User: The target is a general stress protein from Bacillales.

Target sequence: MQRIKTGEEWGKIVKQSKDQPILLLKFSMTCISSISALNEFKALNTNLLKYLVIVQMERDVSNSIEKELGVKHESPQFLILLNGKGIWQATHYKIKRTLLAEAIHAYVN

Starting nanobody, numbered sequentially: QLQLVESGGGLVQAGGSMRLSCAASRNFGIGSIGWHRQAPGKQRELVAKILLGRIYYADSVKGRFTISRDNTKNTVYLQMNSLKVEDTAVYYCAAFDIRDISFYWGQGTQVTVSS

This is the structural model for those sequences.
């Protein structure tokens, strides 16, 4: 599980998503729902690559995700990235490891 | 890994003042640290925080509460003035440590404001 700090790192992840689904969590250091989401994301058992964006630290990366994937910014926001597209998402208290696992199963068979 | 220990809670009459302290077990130079509270039967809510050097307050405490930090002691304070019965709650210190990407909570300290 790795934090995205720069636009260059984000660009590499988008390129990697052409070969495999990638899991992304955007979260805030200060909101209570982000605490729950981070814990659920950490506990999610998967072989897929997991990446993190801390919204207050990586504002430019968060803005790029919204613009390039065509998704409305939310925090916390879980995304499945494939072929440079956000193909599935969950936000706020819906970020639960059981729902995330079901979504992954639907897209990674 | 990061331990947060609150102190300074107790009983105080309405209109009174109280100062809470939160001692961190190690240097905490980047991230977020602050105070939340939970009144009986209510959800835990933000009271005040220091985020990347900026200070934020809940509307319900603006002008009455002051958060401050002593980096040499790794301690954050909450000065509470003009206390109201509605301020009665368990007060929790909370921090986000950027180094291990984790949230930490203290054990909480009871503040009771009597009329």
């Amino acid at each position: 599980m790795q934090r995205i700090k720069t636009g260059e790192e984000w660009g590499k992840i988008v390129k990697q998503s052409k070969d495999q689904p990638i899991l992304l969590l955007k979260f805030s250091m200060t909101c209570i729902s982000s605490i729950s989401a981070l814990n659920e994301f950490k506990a999610l058992n998967t072989n897929l690559l997991k990446y993190l964006v801390i919204v207050q630290m990586e504002r430019d990366v968060s803005n790029s995700i919204e613009k390039e994937l065509g998704v409305k910014h939310e925090s916390p926001q879980f995304l499945i990235l494939l072929n440079g597209k956000g193909i599935w998402q969950a936000t706020h208290y819906k970020i639960k490891r059981t729902l995330l696992a079901e979504a992954i199963h639907a897209y990674v068979n | 890994q990061l331990q947060l220990v609150e102190s300074g809670g107790g009983l105080v009459q309405a209109g009174g003042s109280m100062r809470l302290s939160c001692a961190a077990s190690r240097n905490f130079g980047i991230g977020s640290i602050g105070w939340h509270r939970q009144a009986p039967g209510k959800q835990r809510e933000l009271v005040a925080k220091i985020l990347l050097g900026r200070i934020y307050y809940a509307d319900s405490v603006k002008g009455r509460f002051t958060i401050s930090r002593d980096n040499t002691k790794n301690t954050v304070y909450l000065q509470m003035n003009s206390l109201k019965v509605e301020d009665t709650a368990v007060y929790y210190c909370a921090a986000f440590d950027i180094r291990d990407i984790s949230f930490y909570w203290g054990q909480g300290t009871q503040v009771t404001v009597s009329s």

Reply: All structures and binding effects here come from computation rather than measurement.

User: Are asparagine in place of Leu51 and methionine in place of Ile101 predicted to strengthen or weaken the nanobody's binding?

Reply: They are predicted to weaken it, so the starting design remains the baseline. Leu51 rests against target Met29, Thr30 and Gln56, and Ile101 against target Phe27 and Leu38. The mutant has no reliable placement, so its contacts are unknown.

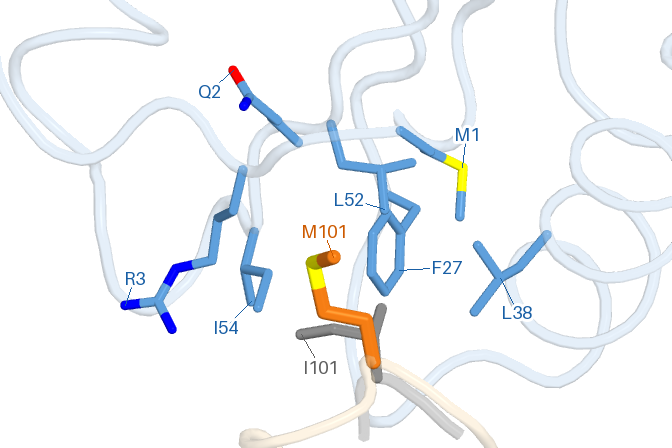
Methionine in place of Ile101 near target Phe27 and Leu38, with the old side chain gray, the new orange and the target blue. In every panel, a dashed line is a polar contact in that particular model; only those that persist from model to model count as bonds in the text.

User: Does alanine in place of Ser32, with glutamine in place of Ser102, gain or lose affinity?

Reply: It gains predicted affinity and becomes the baseline. Ser32 grazes target Met29 and Thr30, alanine only Met29, and glutamine keeps Ser102's hydrogen bond to target Lys42. These similar contacts don't explain the gain.

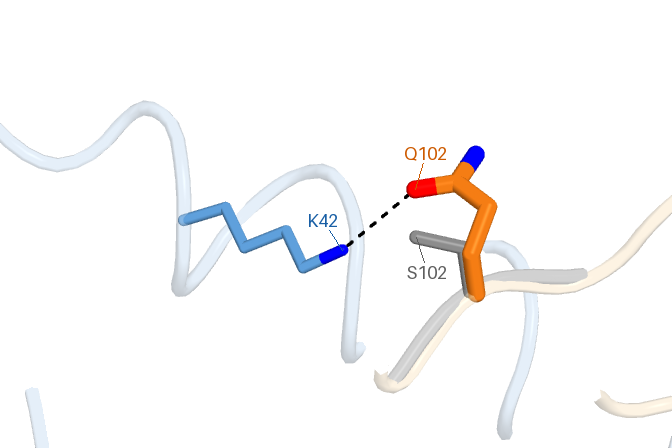
Glutamine in place of Ser102, beside target Lys42.

User: Would I regret ordering threonine in place of Leu51 with methionine in place of Phe103?

Reply: Probably; predicted binding gets far worse. Leu51 meets the target's Met29 loop, and Phe103 lies against target Met29, Ser34, Ile35 and Leu38. No dependable pose emerges, but flexible methionine may replace a flat ring poorly.

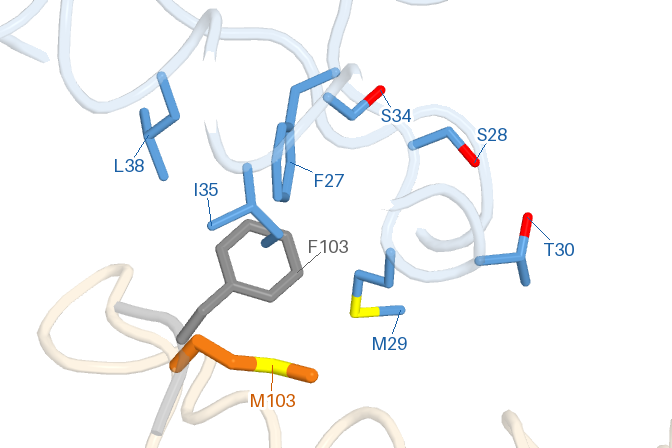
Methionine in place of Phe103, near target Met29, Ile35 and Leu38.

User: Say whether aspartate in place of Phe28, with threonine in place of Gly31, raises binding.

Reply: It does in the predictions, and both mutations carry forward. Position 28 has no lasting contact either way. Thr31 packs against target Met29, which glycine only brushes, and binder Ile98 gains contact with target Arg3. The extra packing may be what helps.

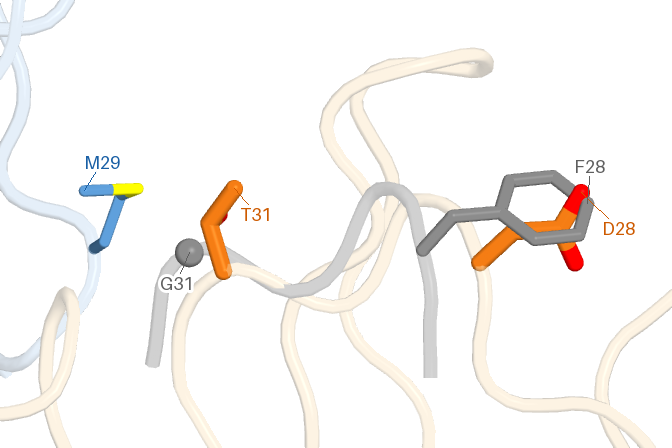
Threonine in place of Gly31 and aspartate in place of Phe28, with target Met29.

User: Do threonine in place of Ile98 and tyrosine in place of Phe103 strengthen or weaken binding?

Reply: They are predicted to weaken it. Position 98 trades target Arg3 for Met57. Tyr103 keeps target Phe27 and Ile35 but loses Met29 and Leu38, and binder Trp105 loses target Ile35. Although some contacts form elsewhere, the added hydroxyls may suit this greasy patch poorly.

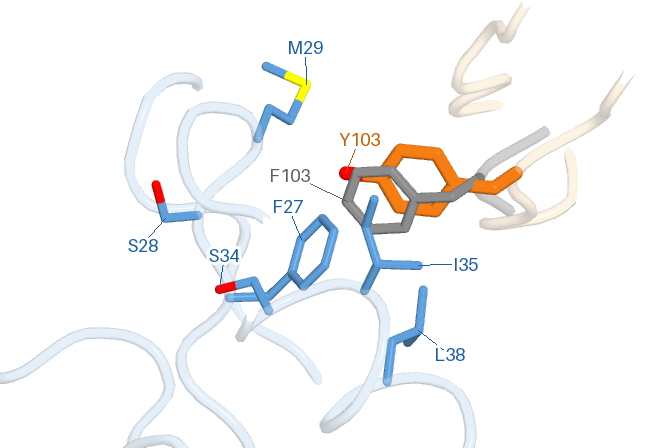
Tyrosine in place of Phe103, near target Phe27, Met29 and Ile35.

User: Does asparagine in place of Lys49, with arginine in place of Leu52, gain or lose affinity?

Reply: Neither; predicted affinity is about the same, and the baseline stays. Asn49 gives up lysine's hydrogen bond to target Thr30, while Arg52 keeps target Met57 but loses Met29. Those lost contacts seem dispensable.

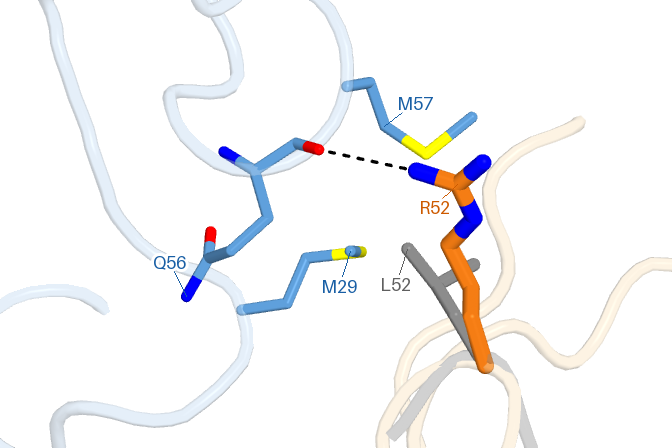
Arginine in place of Leu52, near target Met29, Gln56 and Met57.

User: Would I regret histidine in place of Leu51 with tyrosine in place of Phe96?

Reply: Probably; modelled binding is much worse, with no trustworthy pose. Phe96 sits against target Phe27, Met29 and Ile54, and Leu51 also touches that methionine. Both mutations bring polar atoms to a largely nonpolar surface, where burying them may be costly.

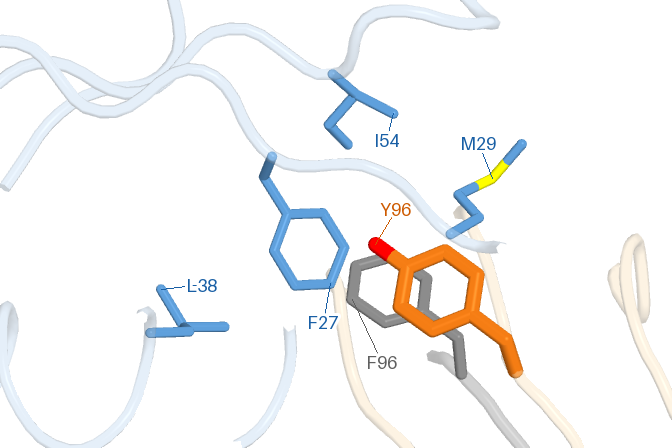
Tyrosine in place of Phe96, near target Phe27, Met29 and Ile54.

User: Do serine in place of Ile101 and tyrosine in place of Gln102 raise binding?

Reply: They don't; predicted binding falls sharply, and the mutant's position is uncertain. Ile101 covers target Phe27 and Leu38, while its backbone and Gln102 both hydrogen-bond to target Lys42. Serine is plausibly too small and polar for that packing.

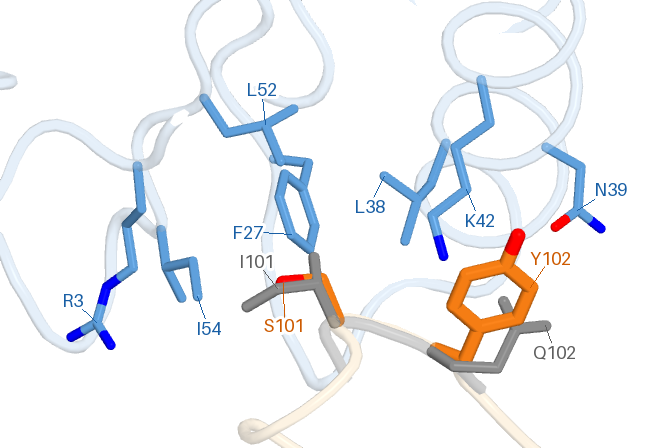
Serine in place of Ile101 and tyrosine in place of Gln102, laid onto the baseline pose near target Phe27, Leu38 and Lys42.

User: Does valine in place of both Leu51 and Tyr56 strengthen or weaken binding?

Reply: It is predicted to strengthen it, making this the baseline. Val51 retains leucine's contacts with target Met29, Thr30 and Gln56. Val56 skims target Thr30, where tyrosine has no stable contact. Binder Ala32 now packs against target Met29, and binder Lys49 hydrogen-bonds to that residue's backbone, though Ile101 loses target Phe27. The smaller side chains may let the loops settle differently.

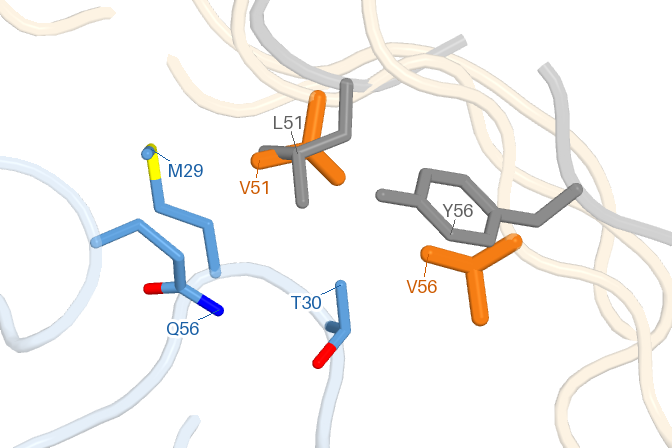
Valine in place of Leu51 and Tyr56, with target Met29, Thr30 and Gln56.

User: Does serine in place of Ala32, with valine in place of Ile98, gain or lose affinity?

Reply: It loses a great deal of predicted affinity and cannot be placed reliably. In the baseline, Ala32 touches target Met29, and Ile98 target Arg3 and Met57. Either a hydroxyl beside methionine or a shorter side chain at 98 could be responsible.

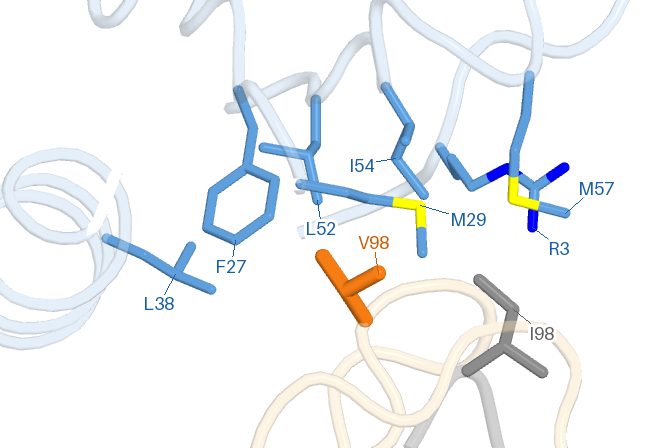
Valine in place of Ile98, near target Arg3, Ile54 and Met57.

User: Is serine in place of Val51, with valine in place of Ile101, an order I'd regret?

Reply: Probably; computed binding is far weaker. Val51 meets target Met29, Thr30 and Gln56, and Ile101 meets target Arg3 and Leu38. The new contacts are unresolved, but both mutations remove nonpolar surface, which may loosen the fit.

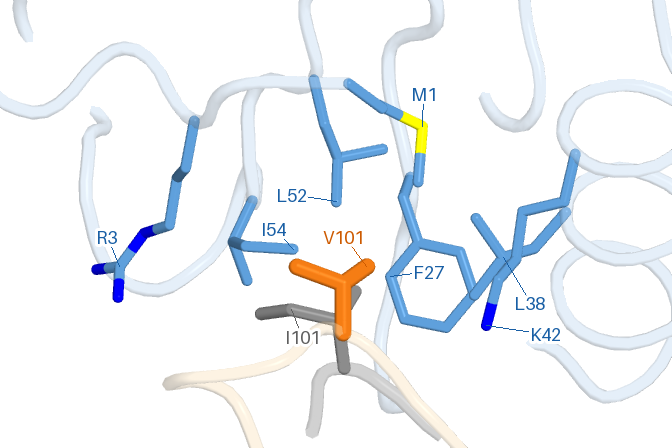
Valine in place of Ile101, near target Arg3, Leu38 and Lys42.

User: Say whether proline in place of Phe96, with valine in place of Phe103, raises binding.

Reply: It doesn't; predicted binding drops steeply, leaving no convincing pose. Together the two rings cover target Phe27, Met29, Ile35, Leu38 and Ile54. Smaller residues probably cannot span that patch, and proline may also distort CDR3.

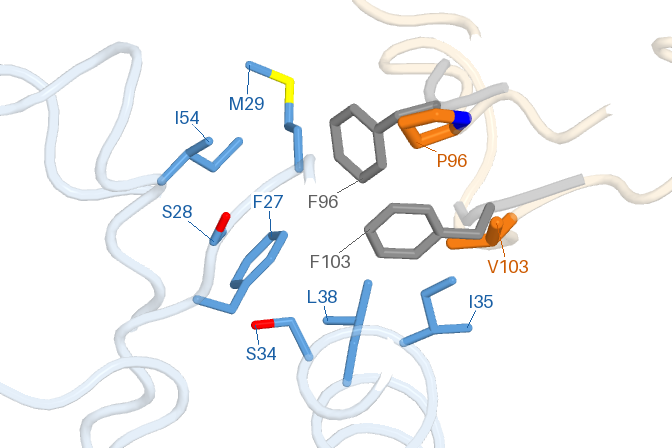
Proline in place of Phe96 and valine in place of Phe103, laid onto the baseline pose near target Phe27 and Met29.

User: Do aspartate in place of Val51 and glutamate in place of Gln102 strengthen or weaken binding?

Reply: They are predicted to weaken it greatly. Glu102 forms a salt bridge with target Lys42, which glutamine only grazes in this baseline. Asp51 gains a hydrogen bond to target Gln56 but loses valine's contact with Met29. Stripping water from the new charges may cost more than these bonds repay.

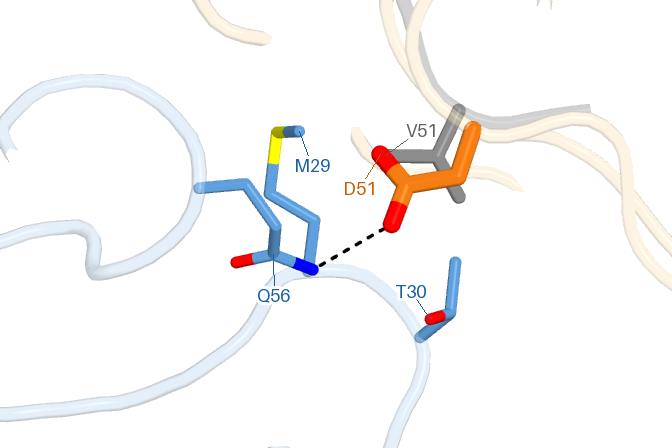
Aspartate in place of Val51, near target Met29, Thr30 and Gln56.

User: With phenylalanine in place of Leu52, tyrosine in place of Phe96 and leucine in place of Phe103, is affinity gained or lost?

Reply: Much predicted affinity is lost, and the pose is uncertain. All three original residues touch target Met29, and both rings also meet Phe27. Reshaping them together may spoil that fit.

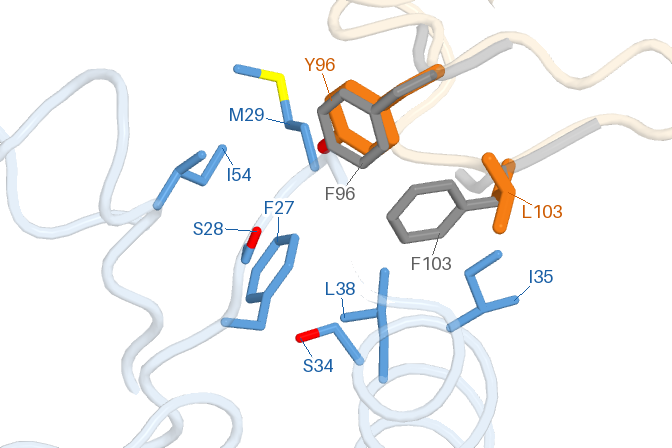
Tyrosine in place of Phe96 and leucine in place of Phe103, laid onto the baseline pose near target Phe27 and Met29.

User: Would I regret histidine in place of Arg54 with valine in place of Phe103?

Reply: Probably; expected binding is far worse, with no clear placement. Binder Arg54 has no persistent contact, whereas Phe103 engages target Phe27, Met29, Ile35 and Leu38. Losing the ring is the likelier cause, though it isn't isolated.

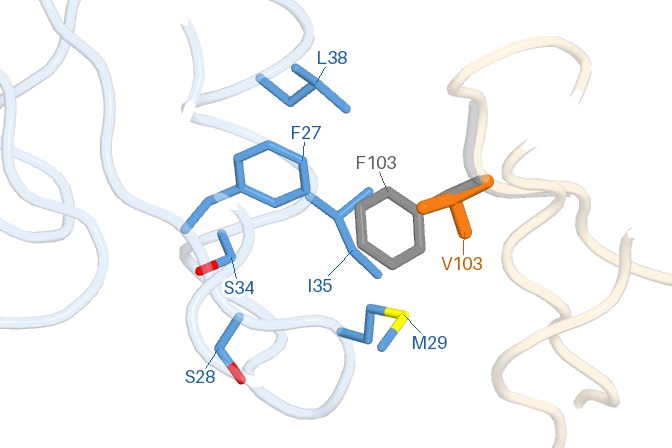
Valine in place of Phe103, near target Phe27, Ile35 and Leu38.

User: Does proline in place of both Gly29 and Ile55, with valine in place of Ile98, raise binding?

Reply: It is predicted to, and all three join the baseline. Binder positions 29 and 55 make no regular contact before or after. Val98 keeps target Met57 but loses Arg3, and Val51 loses target Met29 and Thr30. Contacts don't explain the gain; the prolines may stiffen their loops. Valine's acceptability here also casts suspicion on Ser32 in their earlier pairing.

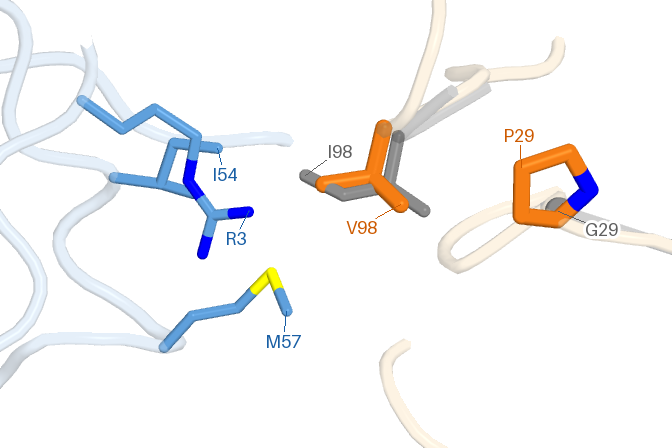
Valine in place of Ile98 and proline in place of Gly29, with target Arg3, Ile54 and Met57.

User: Do tyrosine in place of Thr31 and leucine in place of Phe103 strengthen or weaken binding?

Reply: They are predicted to weaken it severely, and the new contacts are unknown. Thr31 lies against target Met57, where tyrosine may be too bulky, and leucine may not match Phe103's reach from target Phe27 to Ile35.

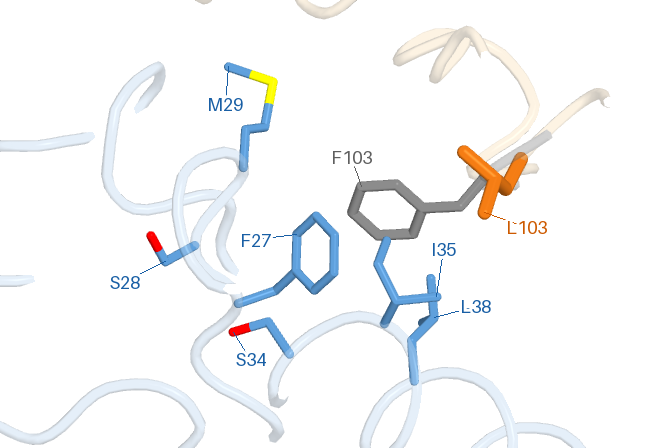
Leucine in place of Phe103, near target Phe27, Met29 and Ile35.

User: Which design is best overall?

Reply: The baseline with the two new prolines, predicted to bind far better than the start. It carries Asp28, Pro29, Thr31, Ala32, Val51, Pro55, Val56, Val98 and Gln102.

Its sequence: QLQLVESGGGLVQAGGSMRLSCAASRNDPITAIGWHRQAPGKQRELVAKIVLGRPVYADSVKGRFTISRDNTKNTVYLQMNSLKVEDTAVYYCAAFDVRDIQFYWGQGTQVTVSS

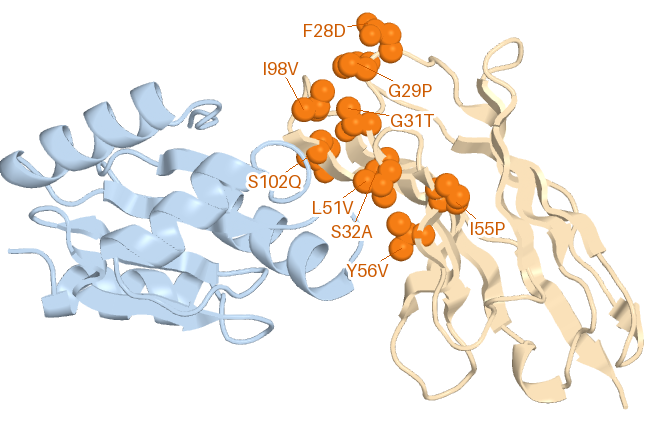
The final complex, with the target pale blue, the binder pale orange and side chains that differ from the start as orange spheres.

User: What does this target want from a binder?

Reply: The predictions favor nonpolar cover for target Phe27, Met29, Ile35, Leu38 and Ile54, supplied by Phe96, Ile101 and Phe103 in CDR3. Around that core they favor compact side chains: Ala32 against target Met29, Thr31 and Val98 against target Met57, and a nonpolar valine at 51 beside target Gln56. Gln102 and the Ile101 backbone hydrogen-bond to target Lys42, while framework His36, Arg44 and Trp105 meet target Ile32. Binder positions 49 and 52 appear more tolerant.

The predictions disfavor replacing Phe96, Ile101 or Phe103, putting polar residues at 51, and trading packing for charged contacts. Since every mutant combines mutations, these preferences for individual positions remain inferences.